User: How does this antibody Fv sit on its target, an antitoxin Xre/MbcA/ParS-like toxin-binding domain-containing protein from Pseudomonadota?

Target: MTSNEDITSLTALVQRMVDESGNPQGFDARAWLDHWLVSAVPALGGRRPLDVLKEPAGLDLLRGVLLNAQSGTFS

Starting design: VH: DVQLVESGGGLVQPGGSLRLSCTVSGIDVSYNLFTWVRQAPGKGLEYIGYITPLDSTKYADSVKGRFTISKDTSKNTVYLQMNSLRAEDTAVYYCARYDFDRPAFDLWGQGTLVTVSS VL: DIQMTQSPSTLSASVGDRVTITCQSSQNVYNNNRLSWYQQKPGKAPKLLIYWASTLQSGVPSRFSGSGSGTEFTLTISSLQPDDFATYYCAGFFSIPVATFGQGTKLEIK

In silico complex, binder last:
């Protein structure tokens, strides 16, 4: 079961990464994350991040995937 | 084959309410962000608001507090509930899919007309 | 707050002409390039032409092109065809995923 705390934590991470990469104003990190969480992500073997969050250490795995994301990921 | 079809438009008195539907086929509302955009007669396009796959919403200031976007995933349908309608809400209302990878609104319905008239 | 201004508001042109439409914003669009162009014919929904300032949407004829960055963007039709008489809108993304539309440019047959 995905907790609201996990989504809030990931949103803060995304917002921080956007802030550090150049265009922090005008990016809705939560709206982007809501879509990413239901997307098939290649780095997760095509799994949806929302499903990965249900697993032990899933949050840490998703944080790692986001931290390794390339420039332009947050469009 | 993706289709967005708006319905529920019509004539309504000022202060009234109306619920629009955007019935979606070919893509799943559970995995997509949908936006409502309106166009007053003879005027340009105006962004109204969105709903995300996880039901986060945001609204333009002109409709905030009066309009609500929701969805029913079992019917693959997005809704726009419009309350406290005003003459300036008269428009064709479109639903559109926002594509995060563009980004852009790459899929549009044909629209439904709402007329608010005393 | 955010303003998107298109010029001209109306443009009269002939088949074969090169047509240029400009979109100016009051502040930089997201990442200086998150701007899209749409075509709308009477009684029809808008159709996406260009995204990412200059990338052509699939199925759109190559006579359409986009350019610009930051606050000023241009849509060009290199050789106007009868099917191109329509109204054109830019949309700038300043708060992803929220867009602001320009007021439109009506392209009329001369």
């Amino acid at each position: 079961m995905t907790s609201n705390e996990d989504i809030t934590s990931l949103t803060a991470l995304v917002q921080r990464m956007v802030d550090e990469s150049g265009n922090p104003q005008g990016f809705d990190a939560r709206a982007w994350l809501d879509h990413w969480l239901v997307s098939a992500v290649p780095a997760l073997g095509g799994r949806r991040p929302l499903d990965v969050l249900k697993e032990p250490a899933g949050l840490d795995l998703l944080r790692g995937v986001l931290l390794n994301a390339q420039s332009g990921t947050f469009s | 084959d993706v289709q967005l079809v708006e319905s529920g438009g019509g004539l309504v008195q000022p202060g009234g309410s109306l619920r629009l539907s955007c019935t979606v086929s070919g893509i799943d509302v559970s995995y997509n962000l949908f936006t409502w955009v309106r166009q007053a007669p003879g005027k340009g396009l105006e962004y109204i608001g969105y709903i995300t796959p996880l039901d986060s919403t945001k609204y333009a200031d002109s409709v905030k507090g009066r309009f609500t976007i929701s969805k029913d995933t079992s019917k693959n349908t997005v809704y726009l509930q419009m309350n406290s309608l005003r003459a300036e809400d008269t428009a064709v209302y479109y639903c559109a899919r926002y594509d995060f990878d563009r980004p852009a609104f790459d899929l549009w319905g044909q629209g439904t007309l709402v007329t608010v008239s005393s | 707050d955010i303003q998107m201004t298109q010029s001209p508001s109306t443009l009269s042109a002939s088949v074969g002409d090169r047509v240029t439409i400009t979109c100016q914003s009051s502040q930089n669009v997201y990442n200086n390039n998150r701007l899209s162009w749409y075509q709308q014919k009477p009684g029809k929904a808008p159709k996406l032409l260009i995204y990412w300032a200059s990338t052509l949407q699939s199925g759109v004829p190559s006579r359409f092109s986009g350019s610009g960055s930051g606050t000023e963007f241009t849509l060009t039709i290199s050789s106007l065809q009868p099917d191109d008489f329509a109204t054109y809108y830019c949309a700038g993304f300043f708060s992803i995923p929220v867009a602001t539309f320009g007021q439109g440019t009506k392209l009329e047959i001369k």

Advisor: All structures and outcomes here are computed predictions, not measurements. Numbering runs sequentially along each chain.

The heavy chain covers a mostly helical patch. Heavy-chain Y31 lies against target V38 and R48, and heavy-chain F100 against target A31, W32 and H35. Heavy-chain Y50, T52, P53, L54 and S56, in CDR-H2, follow the target from D28 to V38. Light-chain Y30, S95 and I96 meet the target loop from N23 to D28.

User: What does heavy-chain S56Y do? The serine hydrogen-bonds to target D34.

Advisor: The modelled interface improves, and this design becomes the parent, the base for further substitutions. The tyrosine gives up that bond and rests on target D28 and R30, while heavy-chain L54 leaves target L37. In this setting, the added packing may outweigh the losses.

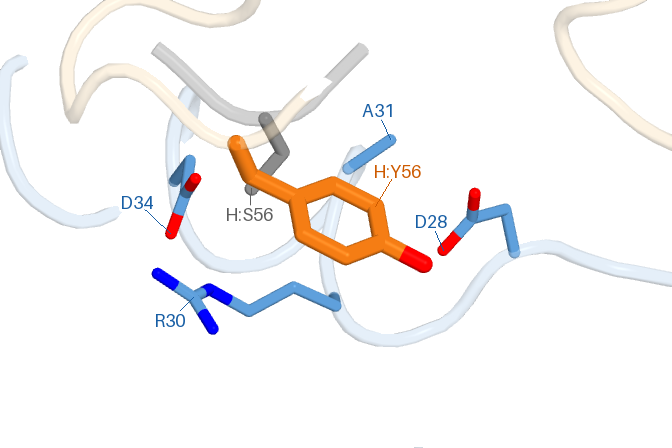
Heavy-chain S56Y near target D28, R30, A31 and D34, with the old side chain gray, the new one orange and target residues blue. Here and below, any dashes link polar atoms that lie close in one sampled model; the text follows the consensus of the predictions, so the two can differ.

User: And heavy-chain F100Y, in CDR-H3, where the ring meets target A31, W32 and H35?

Advisor: It is predicted to bind worse, so the parent stays. The tyrosine keeps target A31 and H35 and hydrogen-bonds to the A31 backbone, but loses W32. Accommodating the hydroxyl may draw the ring out of a better position.

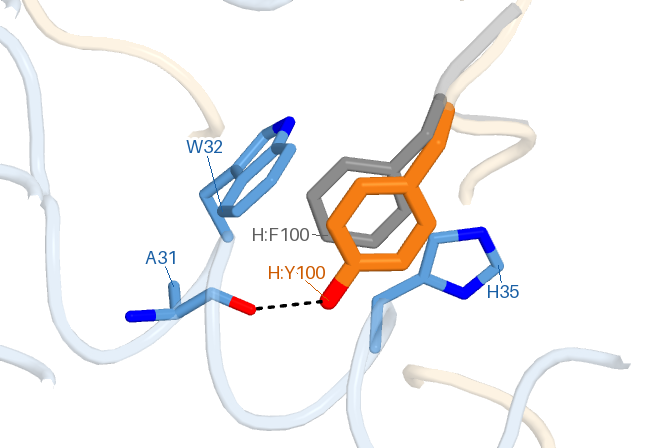
Heavy-chain F100Y beside target A31, W32 and H35.

User: What about heavy-chain R102E + light-chain P97I? The CDR-H3 arginine has no stable target contact, and the CDR-L3 proline rests on target A31.

Advisor: The pair is computed to be favorable, and both are carried forward. The glutamate finds no lasting partner, and the isoleucine only grazes target A31. Light-chain Y30 loses target G26, and light-chain I96 loses its backbone hydrogen bond with target D28. These contacts don't explain the gain, and neither substitution can be credited alone.

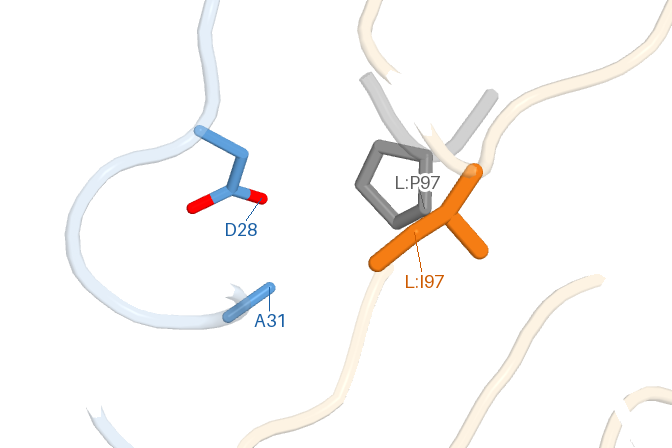
Light-chain P97I with target D28 and A31.

User: In this parent, heavy-chain Y56 lies on target D28, R30 and A31, and heavy-chain F100 on target H35. How does heavy-chain Y56Q + F100Y fare?

Advisor: The modelled interface deteriorates sharply, and the pair is dropped. No reliable binding arrangement emerges, so there are no new contacts to interpret.

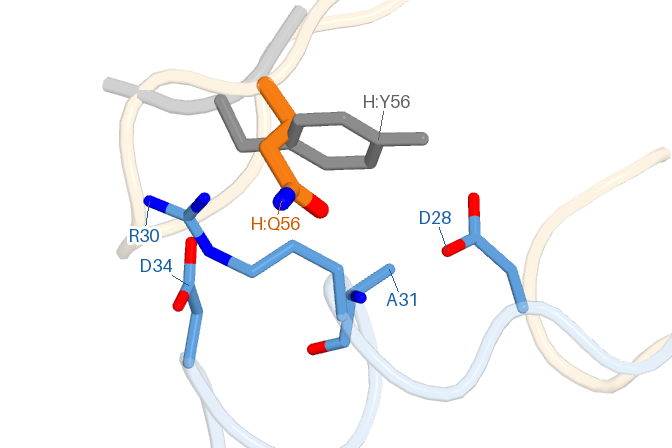
Heavy-chain Y56Q laid onto the parent's pose, near target D28, R30, A31 and D34.

User: And heavy-chain F100Y alone on this parent, changing the ring against target H35?

Advisor: It is expected to hurt, and the phenylalanine stays. The tyrosine touches target H35 and again bonds to the A31 backbone. That bond may not repay the cost of taking a hydroxyl out of water. The loss is smaller than the pair's, suggesting that heavy-chain Y56Q adds to the damage there.

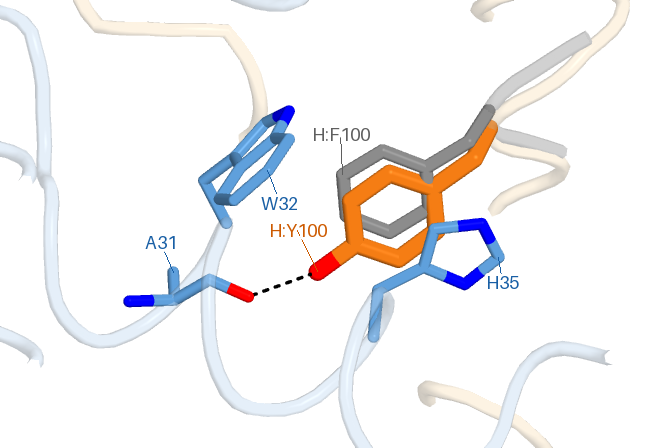
Heavy-chain F100Y with target A31, W32 and H35.

User: What if heavy-chain Y56S puts serine back where the ring meets target D28, R30 and A31?

Advisor: Predicted binding is about the same, and the parent keeps tyrosine. The serine recovers its hydrogen bond to target D34. In this background, polar bonding and ring packing seem comparable, so the tyrosine's earlier advantage appears to depend on context.

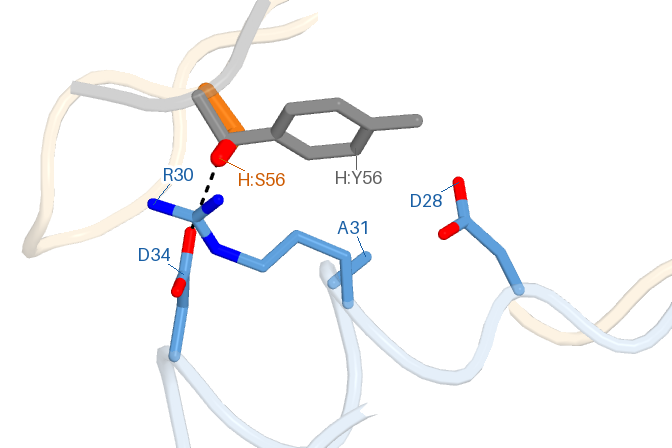
Heavy-chain Y56S among target D28, R30, A31 and D34.

User: What happens with heavy-chain F100G, where the phenylalanine leans on target H35?

Advisor: It is predicted to diminish binding greatly, and the parent stands. Glycine hardly reaches target H35. Farther off, heavy-chain P53 leaves target D34, and light-chain Y30 loses both its packing and its hydrogen bond with target N23. The ring probably fills space against the helix and helps seat both chains, which a flexible residue with no side chain cannot do.

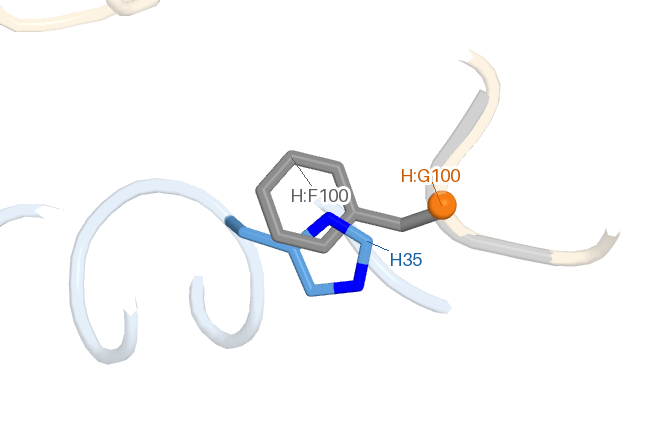
Heavy-chain F100G by target H35, with the parent laid onto the new pose.

User: Heavy-chain S30, in CDR-H1, just brushes target V38. What does S30R do?

Advisor: The modelled interface is essentially unchanged, and the substitution is not kept. Arginine also only skims target V38, so its length and charge probably go unused at this edge.

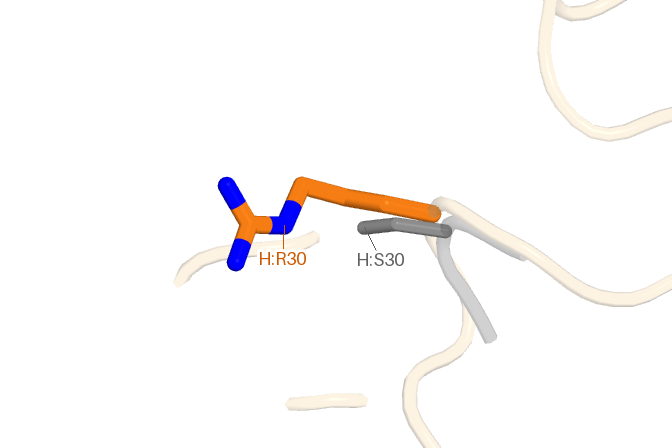
Heavy-chain S30R, with no target residue near enough to draw.

User: And light-chain V29A, in CDR-L1? The valine makes glancing contact with target Q25.

Advisor: It is computed to be neutral, so valine remains. Alanine keeps the same faint contact with target Q25, which suggests that valine's two extra carbons add little to the interface.

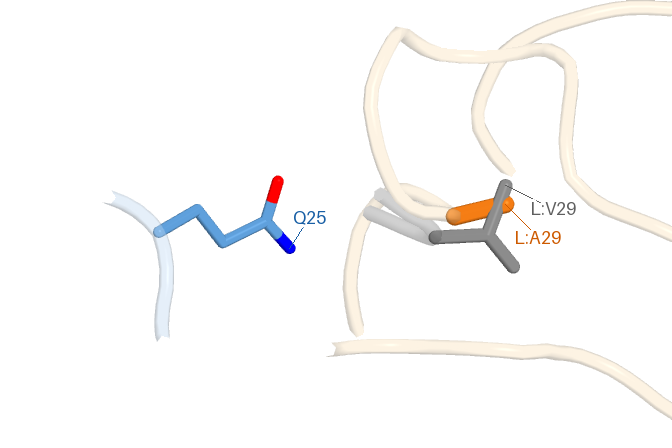
Light-chain V29A next to target Q25.

User: How about heavy-chain Y56V + light-chain N31L? The tyrosine covers target D28, R30 and A31, and the CDR-L1 asparagine hydrogen-bonds to target N23.

Advisor: This design is predicted to bind far worse and is set aside. Valine retains only target R30. Leucine, whose side chain cannot hydrogen-bond, settles against target S75, and neighboring light-chain Y30 loses its packing and hydrogen bond with target N23. The lost hold on N23 could be responsible, as could a valine that offers neither a broad ring nor a hydroxyl. The two effects can't be separated here.

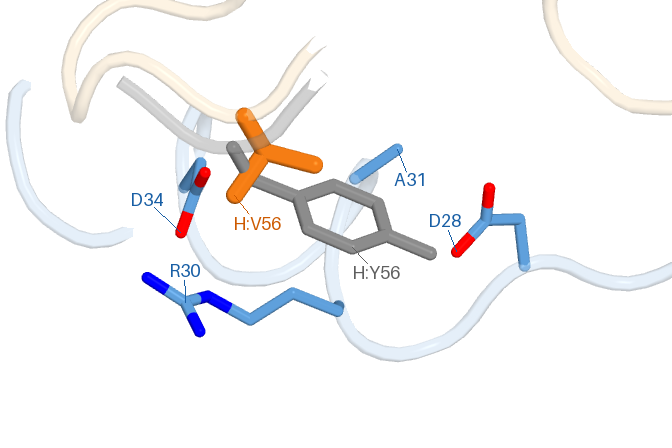
Heavy-chain Y56V near target D28, R30, A31 and D34.

User: What does heavy-chain Y56T + light-chain N31R do, starting from those same contacts?

Advisor: Predicted binding holds about level, and neither is adopted. Threonine hydrogen-bonds to target D34, as serine does, and arginine bonds to target N23, including its backbone. Light-chain Y30 gains target G26 and light-chain I96 gains target D28, while heavy-chain Y50 and T52 lose target A31 and heavy-chain P53 loses target D34. The gains and losses may cancel. Set beside the valine and leucine pair, this suggests that hydrogen bonding matters at one or both positions.

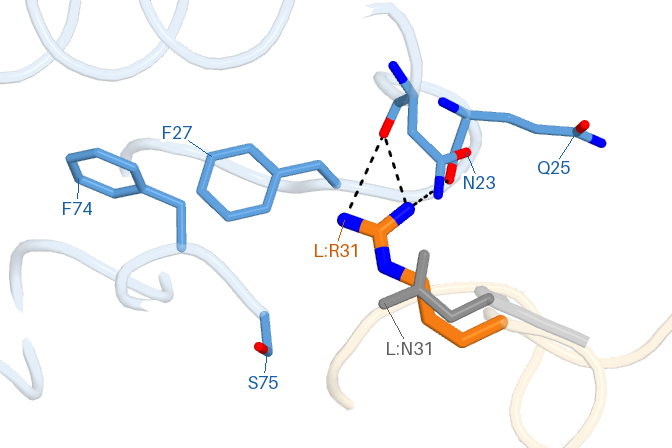
Light-chain N31R with target N23, Q25, F27, F74 and S75.

User: Heavy-chain Y31, in CDR-H1, rests on target V38 and R48. What comes of Y31F?

Advisor: It is expected to make little difference, and tyrosine stays. Phenylalanine lies against the same two residues, so the ring, more than the hydroxyl, seems to do the work.

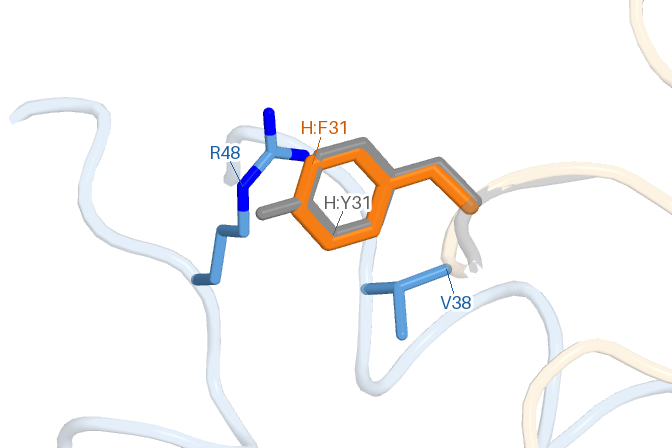
Heavy-chain Y31F beside target V38 and R48.

User: And heavy-chain Y31F + P53L? The tyrosine meets target V38 and R48, and the proline sits on target D34 and V38.

Advisor: The pair is computed to be strongly unfavorable and is discarded. Leucine keeps only target V38, and phenylalanine is left just grazing target R48. Heavy-chain L54 loses target L50, and heavy-chain Y56 loses target A31. Light-chain Y30 trades its hydrogen bond to the target N23 backbone for one to the F74 backbone and picks up target S75, while light-chain S95 gains target F27.

Since Y31F alone is neutral, P53L is the likely cause, at least in this combination. A larger, more flexible residue may disturb how CDR-H2 fits the helix.

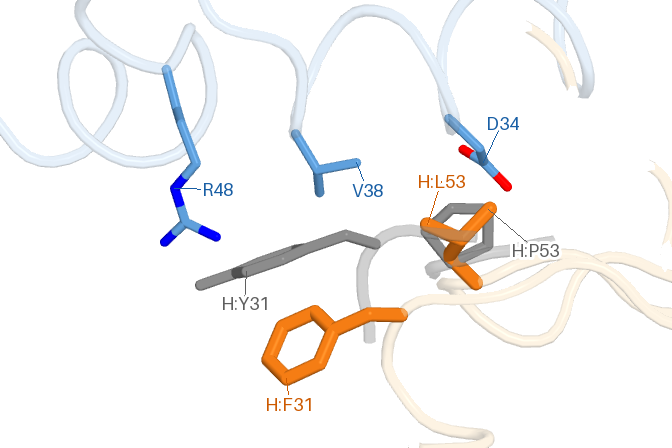
Heavy-chain P53L and Y31F with target D34, V38 and R48.

User: What about light-chain F93Y? This CDR-L3 phenylalanine has no consistent contact with the target.

Advisor: The modelled interface is much as before, and the parent is retained. Tyrosine finds no regular target partner either, so its hydroxyl probably lies out of reach.

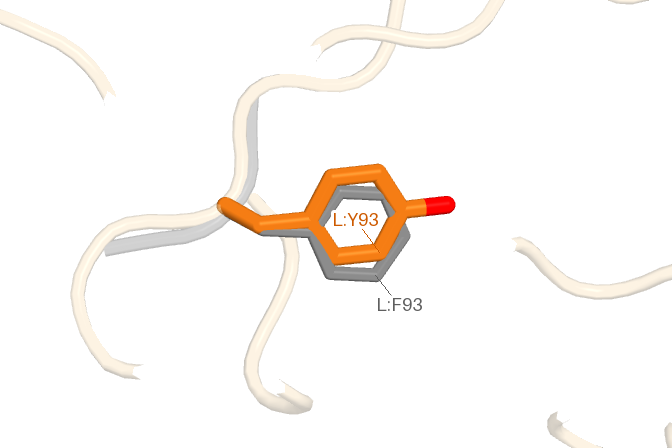
Light-chain F93Y, with no target residue close enough to show.

User: How does heavy-chain P53R fare, replacing the proline against target D34 and V38?

Advisor: It is expected to hurt badly, so proline stays. The prediction settles on no dependable arrangement, leaving no contacts to explain the loss. One might expect arginine to pair with target D34, but taken with leucine, the result suggests that this spot needs proline's compactness or its rigid backbone.

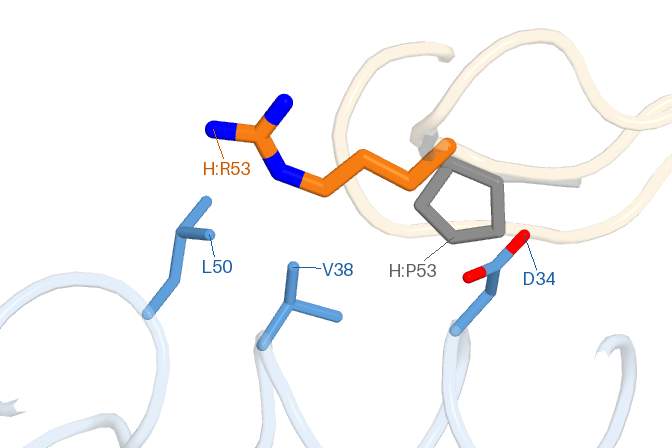
Heavy-chain P53R near target D34, V38 and L50.

User: And light-chain I96N, in CDR-L3, where the isoleucine lies against target F27?

Advisor: It is predicted to boost binding, and this design becomes the parent. Asparagine stays against target F27 and adds a hydrogen bond to the target D28 backbone. Light-chain I97 now rests on target A31, light-chain Y30 exchanges target F27 for S75, and light-chain R34 loses a bond to the target S75 backbone. A small polar residue probably suits this loop because it can engage the backbone while preserving the packing.

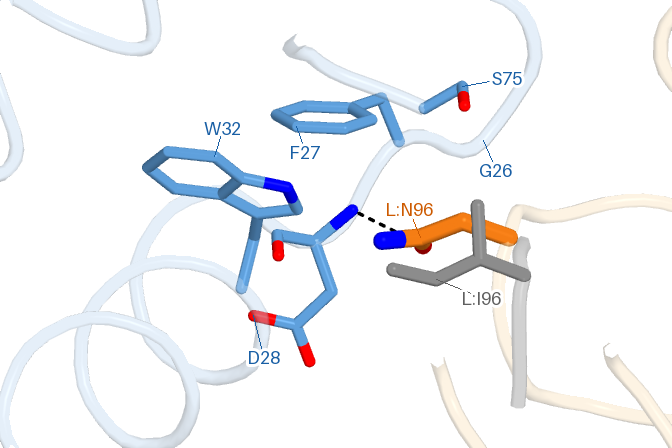
Light-chain I96N among target G26, F27, D28, W32 and S75.

User: Which design comes out best overall?

Advisor: The one carrying heavy-chain S56Y + R102E and light-chain I96N + P97I. It is predicted to bind far better than the starting design, and its interface is modelled with confidence.

Final design: VH: DVQLVESGGGLVQPGGSLRLSCTVSGIDVSYNLFTWVRQAPGKGLEYIGYITPLDYTKYADSVKGRFTISKDTSKNTVYLQMNSLRAEDTAVYYCARYDFDEPAFDLWGQGTLVTVSS VL: DIQMTQSPSTLSASVGDRVTITCQSSQNVYNNNRLSWYQQKPGKAPKLLIYWASTLQSGVPSRFSGSGSGTEFTLTISSLQPDDFATYYCAGFFSNIVATFGQGTKLEIK

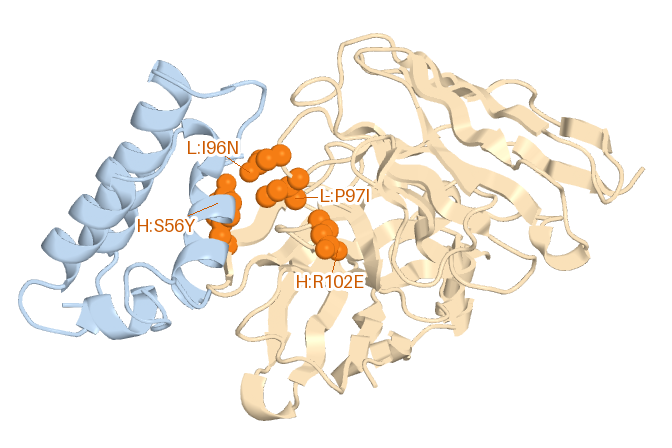
The whole final complex, with the target pale blue, the binder pale orange and the side chains that differ from the start as orange spheres.

User: What does this target want from a binder?

Advisor: On the helical patch, the predictions favor close-fitting rings: phenylalanine at heavy-chain 100 against target W32 and H35, proline at heavy-chain 53 against target D34 and V38, and tyrosine or phenylalanine at heavy-chain 31 against target V38 and R48. Polar partners serve the acidic residues. Heavy-chain T52 hydrogen-bonds to target D34, while target D28 takes hydrogen bonds from heavy-chain Y50 and Y56 and a salt bridge from heavy-chain K58. Depending on the background, serine at heavy-chain 56 can do about as well by bonding to target D34.

Along the target loop, the predictions favor hydrogen bonding combined with packing. Light-chain Y30 and N31 hold target N23, light-chain N28 bonds to target Q25, and light-chain N96 engages target F27 and the D28 backbone. Heavy-chain E102 and light-chain I97 are supported only as a pair.

They disfavor tyrosine or glycine at heavy-chain 100, bulky replacements for heavy-chain P53, and the nonpolar pairing of heavy-chain V56 with light-chain L31. Glutamine at heavy-chain 56 is also suspect, though it appears only alongside heavy-chain F100Y. The peripheral substitutions at heavy-chain 30 and light-chain 29 and 93 leave predicted binding about where it is.